Interviewer: The target is a DUF3606 domain-containing protein from Flavobacteriaceae: MEDYTTLDKEYIKAFNQGYILAQETGLKADTLDKMKSDKLQKLNINSTRLNVVKLGMKQYETDQAQEKTKQKEKSHEQKHDDRSKGRSR

The starting antibody Fv, numbered sequentially along each chain, is: VH: EVQLVESGGGLVQPGGSLRLSCAASGFDVEPFIIHWVRQAPGKGLEWVASILAAEGRTYYADSVKGRFTISADTSKNTAYLQMNSLRAEDTAVYYCARQGFHRGRIYEGSIGYWGQGTLVTVSS VL: DIQMTQSPSSLSASVGDRVTITCRASQSISDDLAWYQQKPGKAPKLLIYSASSLQSGVPSRFSGSRSGTDFTLTISSLQPEDFATYYCQQYDKAPLTFGQGTKVEIK

Modelled complex:
Amino acid sequence: MEDYTTLDKEYIKAFNQGYILAQETGLKADTLDKMKSDKLQKLNINSTRLNVVKLGMKQYETDQAQEKTKQKEKSHEQKHDDRSKGRSR
Amino acid sequence: EVQLVESGGGLVQPGGSLRLSCAASGFDVEPFIIHWVRQAPGKGLEWVASILAAEGRTYYADSVKGRFTISADTSKNTAYLQMNSLRAEDTAVYYCARQGFHRGRIYEGSIGYWGQGTLVTVSS
Amino acid sequence: DIQMTQSPSSLSASVGDRVTITCRASQSISDDLAWYQQKPGKAPKLLIYSASSLQSGVPSRFSGSRSGTDFTLTISSLQPEDFATYYCQQYDKAPLTFGQGTKVEIK
Repeated sequence: MEDYTTLDKEYIKAFNQGYILAQETGLKADTLDKMKSDKLQKLNINSTRLNVVKLGMKQYETDQAQEKTKQKEKSHEQKHDDRSKGRSR
Repeated sequence: EVQLVESGGGLVQPGGSLRLSCAASGFDVEPFIIHWVRQAPGKGLEWVASILAAEGRTYYADSVKGRFTISADTSKNTAYLQMNSLRAEDTAVYYCARQGFHRGRIYEGSIGYWGQGTLVTVSS
Repeated sequence: DIQMTQSPSSLSASVGDRVTITCRASQSISDDLAWYQQKPGKAPKLLIYSASSLQSGVPSRFSGSRSGTDFTLTISSLQPEDFATYYCQQYDKAPLTFGQGTKVEIK
């Protein structure tokens, strides 16, 4: 009987590593393609899982873009709500 | 916002085939495990199949192995369930669902987000 | 395959009651257990993952615990919106398996 969860756990580890790396350093996933193996070792990136690390980095880039959009929309709505609440004075 | 919308359910005769679609928005399907889970009328939940498209991995319940095929088209951000050799016991609402993910972590194989389901009825 | 045995199959309770639902795994699954809530005609909703971690947006009256292969969902003070069917599910190994469900009904 195969242990299906062991392979998924290694995937999750590499994906999460990439997400955290992008969050902490601001590095982009495409930048990792240009790094030599000694730099990858310095960042504790397993070169055989590099594609999964990049997926995690790309997910952070997507989340940052979506979060920036949501914050802009909330600021606009909050200004509208503040004006409405102030009218009762 | 994460959304999963199932489609393709309907009435089909035993031995027939049907293809379900799970259109995803608000996230890319490729890095996440996508599940199909079914619920026969008045019954509990039953896991059917899973796919991790990024790794080309698929998993099937014994009750559907050889008859159902899960797949994904990442360019359309959609997962599929091809159902062949359908039986009356396959009658159920079929949900697609996504693995849980919380800000920077895939936390486990739990099922964090569910579609609304599509009904498959297999009867003569 | 890992069997999940859920008890009770149903219970009746009043608003404000403390409700406890249990789930037993047929073998060790570590903390790889989730609890779901399902209302009629609706998709299941994740409440608890990793045995005891509360999903975002779920009220704090819900809690989960583990003792060995025994898992417990507790609702500390039942609210009208909590009348539903609850399922446990293990995700340690494929095939992923659910308990048979516990229907919580108004007394």

Designer: None of these binders has been made or tested, and all structures and binding effects are predictions.

Interviewer: What does VH G26W/G104F do?

Designer: Predicted binding is unchanged. In CDR-H1, VH W26 turns a faint contact with target Q66 into a backbone hydrogen bond, which needs no aromatic ring. In CDR-H3, VH F104 finds no steady partner, where glycine grazed target N16 and Y19.

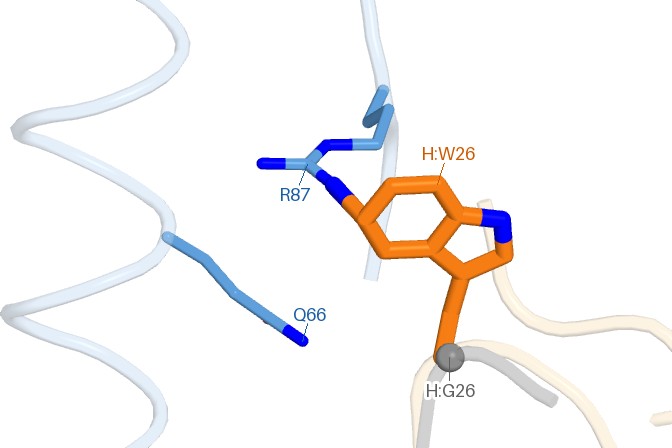
VH G26W is shown with target Q66 and R87, with old side chains gray, new ones orange and target residues blue. Each close-up shows one of several predicted models, with close polar atoms joined by dashes; the text follows the consensus of the predictions, so the two can differ.

Interviewer: And VH P31F/G104L?

Designer: Predicted binding is sharply reduced, and the antibody cannot be placed reliably. VH P31, in CDR-H1, lay against target F15 and hydrogen-bonded to target Y11 through its backbone. Replacing rigid proline may disturb that loop, but either mutation could be responsible.

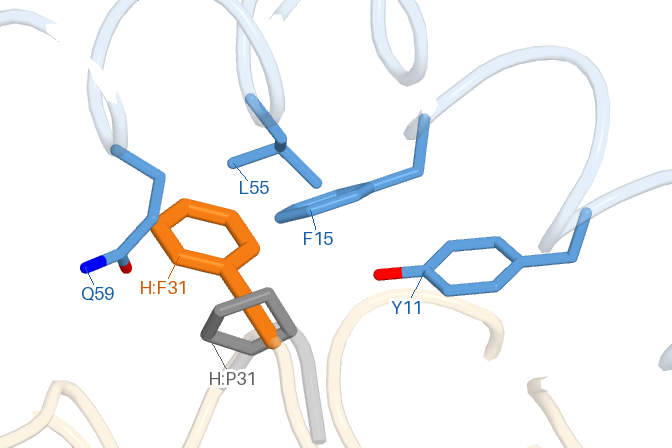
VH P31F is overlaid on the earlier pose, with target Y11, F15, L55 and Q59.

Interviewer: What about VL D92N, in CDR-L3?

Designer: It leaves predicted binding unchanged. The aspartate only brushed target T5 and K9, and asparagine still brushes T5. Meanwhile VH E108 gains a salt bridge with target K9.

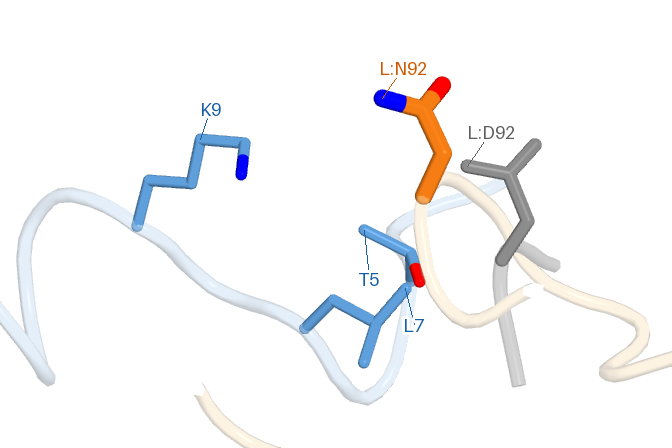
VL D92N is shown with target T5, L7 and K9.

Interviewer: How does VH I106G, in CDR-H3, fare?

Designer: Predicted binding is improved, making this the best design so far. Isoleucine packed against target I12 and F15 and made a backbone hydrogen bond to N16, whereas glycine hardly reaches the target. Neighboring VH Y107 now holds those contacts. VH I33 gains packing on target D8 and VH R103 on target D63, although VH P31 and F101 leave target F15. Flexible glycine may let the loop settle differently.

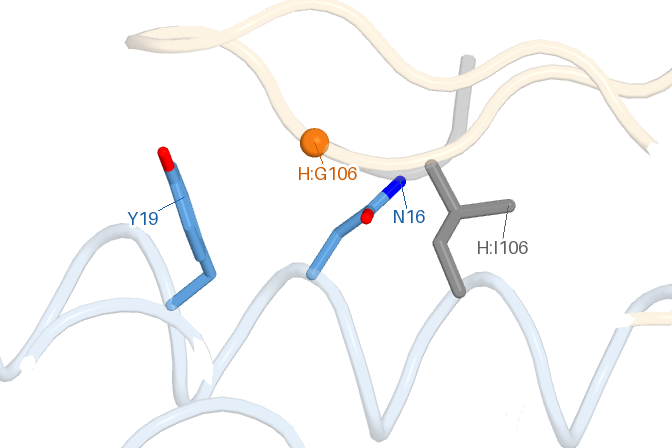
VH I106G is shown with target N16 and Y19, the old binder overlaid on the new pose.

Interviewer: What happens with VH F101Y/R103S, in the same loop?

Designer: Predicted binding holds level. VH Y101 keeps the ring's packing on target Y19 and Q59 and adds hydrogen bonds to Y19 and D63. VH S103 gives up arginine's salt bridge to target D63 and hydrogen bond to Q66. Gains and losses may cancel.

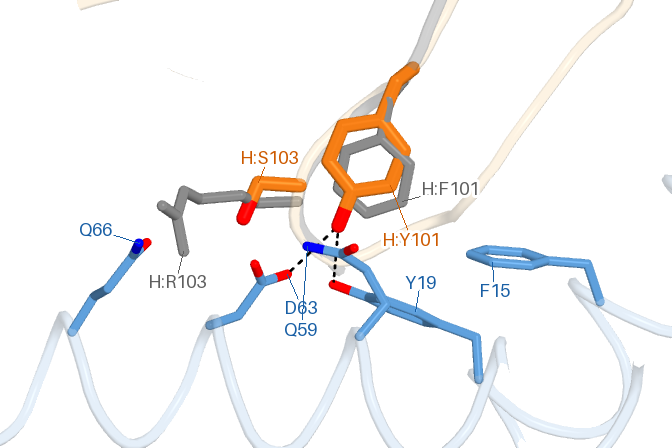
VH F101Y/R103S is shown with target F15, Y19, Q59, D63 and Q66.

Interviewer: And VH L52W/Y107R?

Designer: Predicted binding is greatly reduced, with no dependable pose. VH L52, in CDR-H2, rested on target Y11, while VH Y107 covered target Y11, I12 and F15. Tryptophan may crowd this hydrophobic patch, or charged arginine may suit it poorly; the pair cannot separate these explanations.

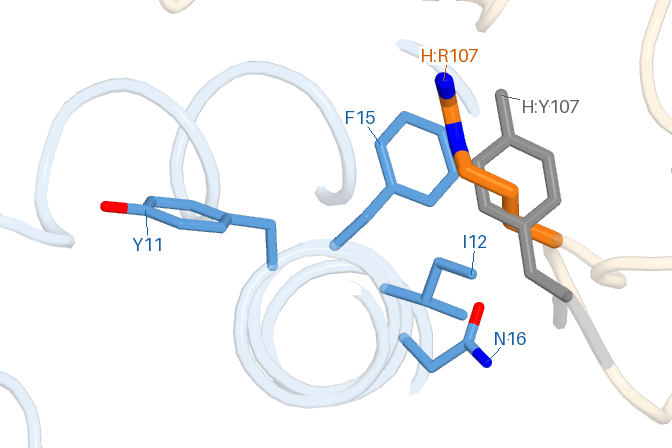
VH Y107R is shown with target Y11, I12, F15 and N16.

Interviewer: What does VH R57L do in CDR-H2?

Designer: It reduces predicted binding. Arginine packed on target L7, hydrogen-bonded to its backbone and formed a salt bridge with D8. Leucine merely skims D8, and VH Y59 loses its hold there too. Those contacts apparently outweigh arginine's unfavorable closeness to positively charged target R49.

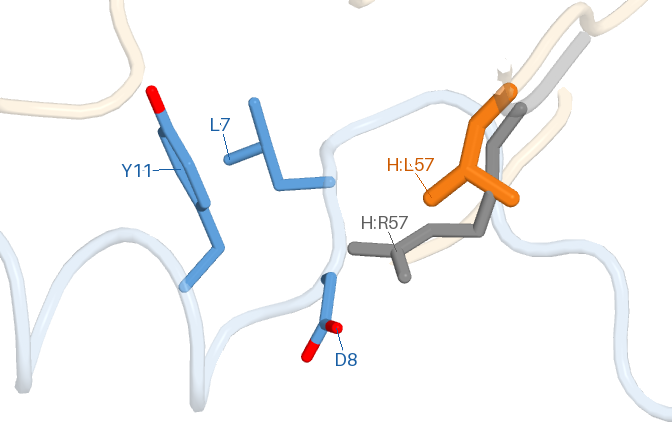
VH R57L is shown with target L7, D8 and Y11.

Interviewer: How about VH Y59P with VL A94Y?

Designer: Predicted binding is improved, and both mutations enter the best design so far. VH P59, in CDR-H2, still packs on target Y4 but surrenders tyrosine's contacts with D8. In CDR-L3, where alanine met only target Y4, VL Y94 spans M1, Y4 and T5, with a backbone hydrogen bond to T5 and another hydrogen bond to D8. In effect, VL takes over a job from VH.

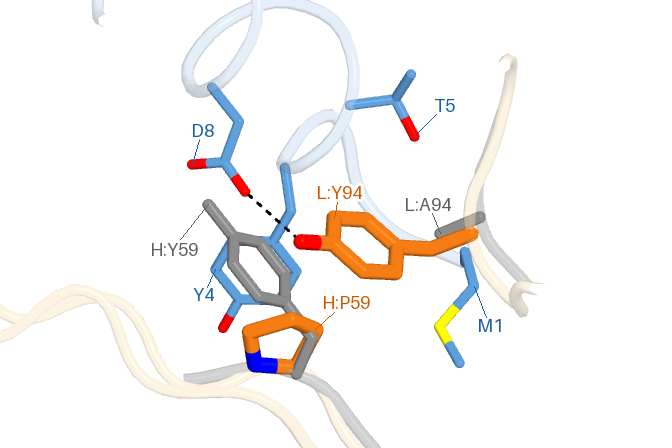
VL A94Y and VH Y59P are shown with target M1, Y4, T5 and D8.

Interviewer: What if VH G106I restores the isoleucine?

Designer: Predicted binding is unchanged. Isoleucine only grazes target N16, much as glycine did, without recovering its original packing. Glycine's earlier advantage seems to depend on the surrounding design.

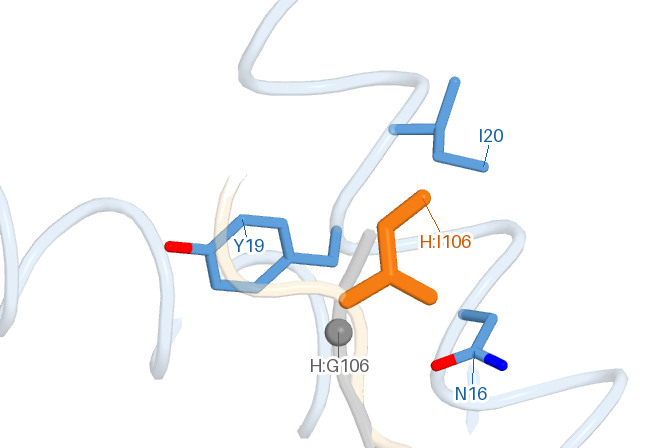
VH G106I is shown with target N16, Y19 and I20.

Interviewer: And VL Y94T?

Designer: Here predicted binding is reduced. Threonine retains the target Y4 contact and the backbone bond to T5, but loses packing on M1 and T5 and the hydrogen bond to D8. VH R57 also loses its bond to target L7. Tyrosine's reach probably matters, since a hydroxyl on a short side chain does not substitute.

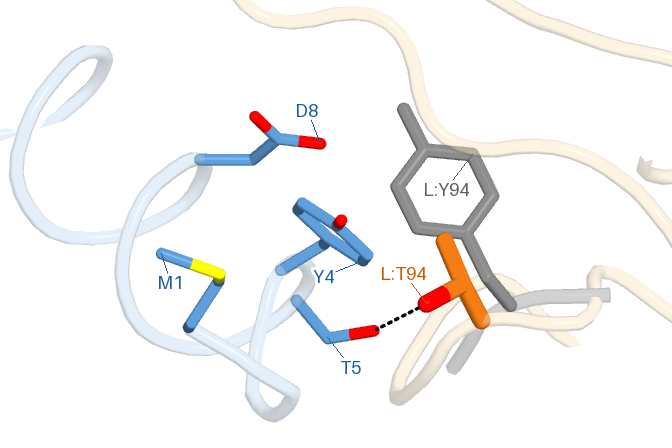
VL Y94T is shown with target M1, Y4, T5 and D8.

Interviewer: What comes of VH E55N/P59Y, both in CDR-H2?

Designer: The pair reduces predicted binding. VH N55 lacks glutamate's salt bridge to target R49 and most of its contact with Y11. VH Y59 regains its bond to target D8, but VH R57 loses its salt bridge there. Lost charge pairing and competition around D8 are both plausible causes.

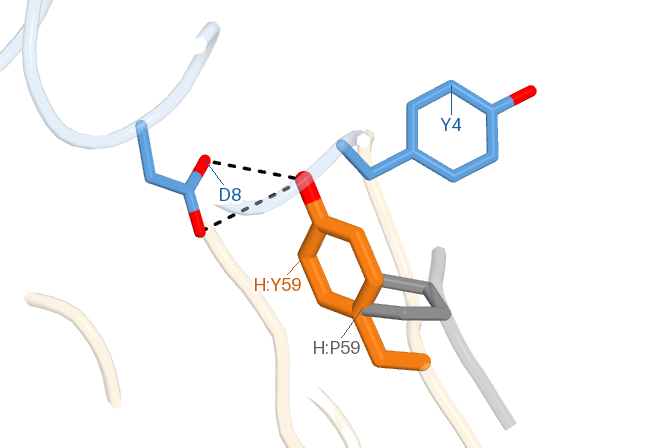
VH P59Y is shown with target Y4 and D8.

Interviewer: How does VH G106L compare?

Designer: Predicted binding stays about the same. Unlike glycine, leucine packs on target I12 and F15 and makes a backbone bond to N16. However, VH Y107 loses its F15 and N16 contacts, so the neighbors appear to trade roles.

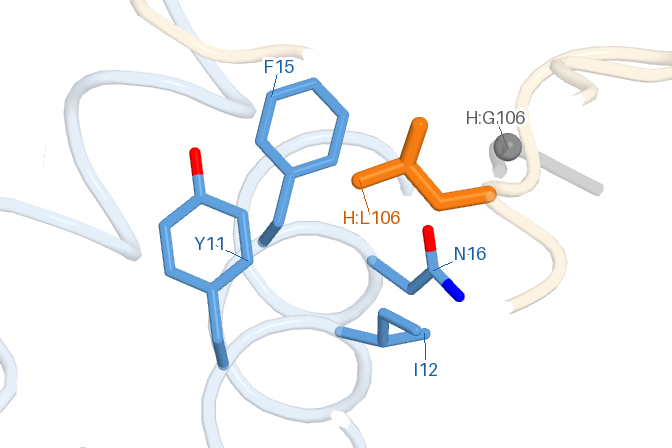
VH G106L is shown with target Y11, I12, F15 and N16, the old binder overlaid on the new pose.

Interviewer: And VH T58I/F101E?

Designer: Predicted binding is again unchanged. VH position 58, in CDR-H2, scarcely meets target Y4 with either residue. VH E101 abandons phenylalanine's packing on target Y19, while VH Y107 gains a hydrogen bond to target D63, perhaps compensating.

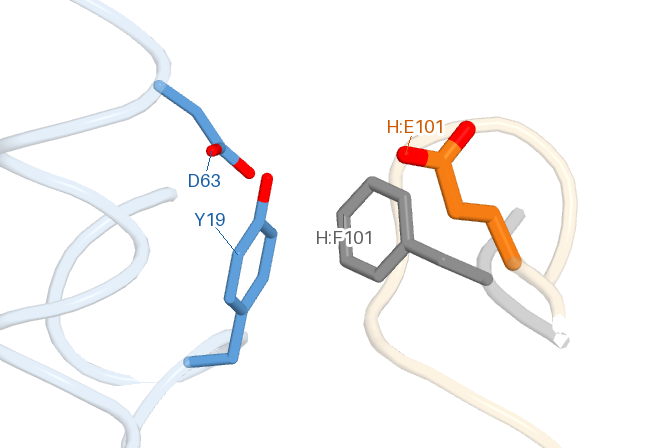
VH F101E is shown with target Y19 and D63.

Interviewer: What about VH E108G, in CDR-H3?

Designer: It improves predicted binding and joins the best design so far. Glutamate only brushed target I12, glycine makes no steady contact, and distant VH G26 gains a backbone bond to target Q66. Removing a charge beside a hydrophobic residue, or loosening the loop, may help; the local contacts do not settle it.

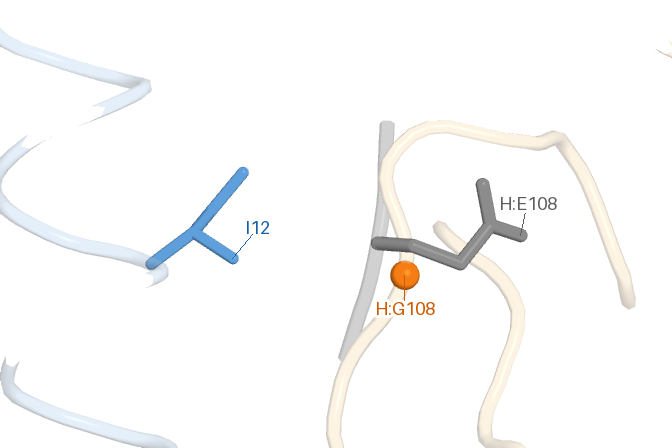
VH E108G is shown with target I12.

Interviewer: What does VH F101Y do alone?

Designer: Predicted binding is reduced. Tyrosine adds hydrogen bonds to target Y19 and D63 and packs more widely than phenylalanine. Yet VH G26 loses target Q66, and VH I33 loses target I12. The local gains may come at a cost to the overall fit.

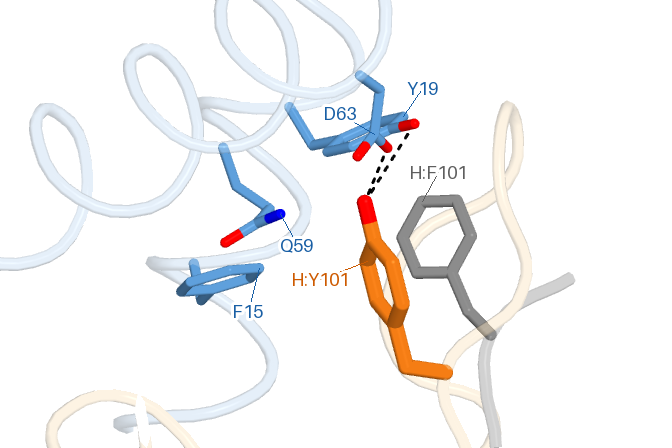
VH F101Y is shown with target F15, Y19, Q59 and D63.

Interviewer: And VL D92N on this background?

Designer: This time it reduces predicted binding. VL D92 now forms both a salt bridge and a backbone hydrogen bond with target K9, and neutral asparagine keeps only the latter. The charge probably mattered less earlier because that bridge had not formed.

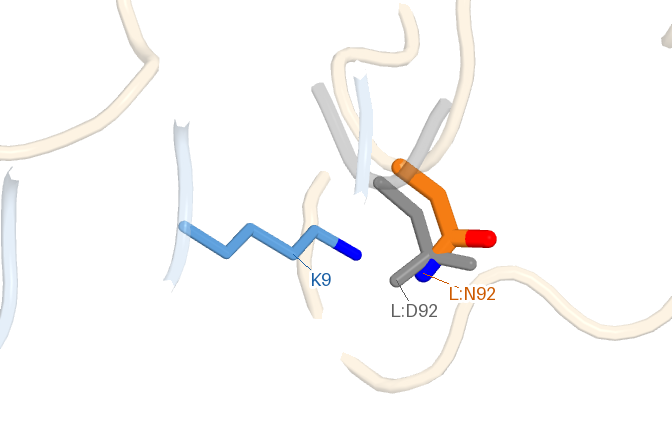
VL D92N is shown with target K9.

Interviewer: What about VH G106I with VL D92E?

Designer: Predicted binding is heavily reduced. VL E92 preserves both links to target K9. VH I106 recovers its contacts with target I12, F15 and N16, but VH I33 loses target D8 and I12, and VH G26 loses target Q66. A shifted fit may be responsible, though neither mutation can be singled out.

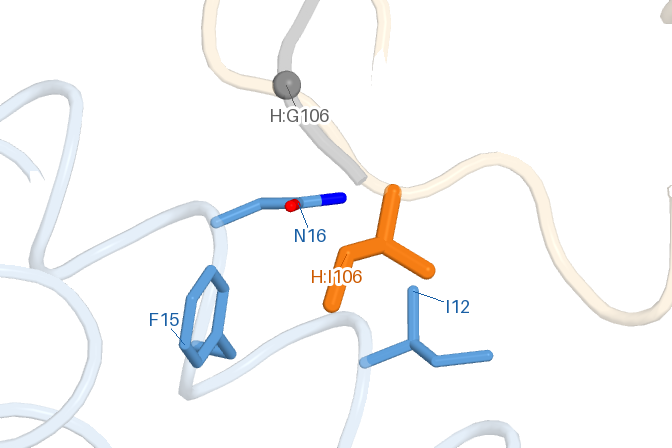
VH G106I is shown with target I12, F15 and N16, the old binder overlaid on the new pose.

Interviewer: Which candidate is best overall?

Designer: The one carrying VH Y59P/I106G/E108G and VL A94Y, with a confidently modelled interface and predicted binding greatly improved over the start: VH: EVQLVESGGGLVQPGGSLRLSCAASGFDVEPFIIHWVRQAPGKGLEWVASILAAEGRTPYADSVKGRFTISADTSKNTAYLQMNSLRAEDTAVYYCARQGFHRGRGYGGSIGYWGQGTLVTVSS VL: DIQMTQSPSSLSASVGDRVTITCRASQSISDDLAWYQQKPGKAPKLLIYSASSLQSGVPSRFSGSRSGTDFTLTISSLQPEDFATYYCQQYDKYPLTFGQGTKVEIK

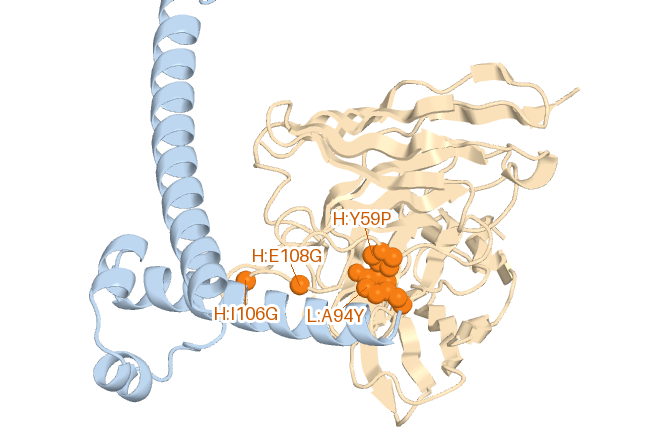
The final complex has the target pale blue, the binder pale orange and side chains that differ from the start as orange spheres.

Interviewer: What does this target want from a binder?

Designer: The predictions favor hydrophobic cover for target Y11, I12 and F15, supplied by VH F32, I33, L52, A54 and Y107, with VH F101 against target Y19. They favor complementary charges too: VH R57 for target D8, VL D32 and D92 for target K9, and, less certainly, VH E55 for target R49. At the target's N-terminus, they favor tyrosine at VL 94 reaching D8, accompanied by proline at VH 59.

Glycine suits VH 108, and larger residues at VH 106 offer no predicted gain over glycine. The predictions argue against neutralizing established salt bridges, shortening VL Y94, and the paired changes VH P31F/G104L and L52W/Y107R. Above all, they caution against adding contacts at one position while dislodging those elsewhere.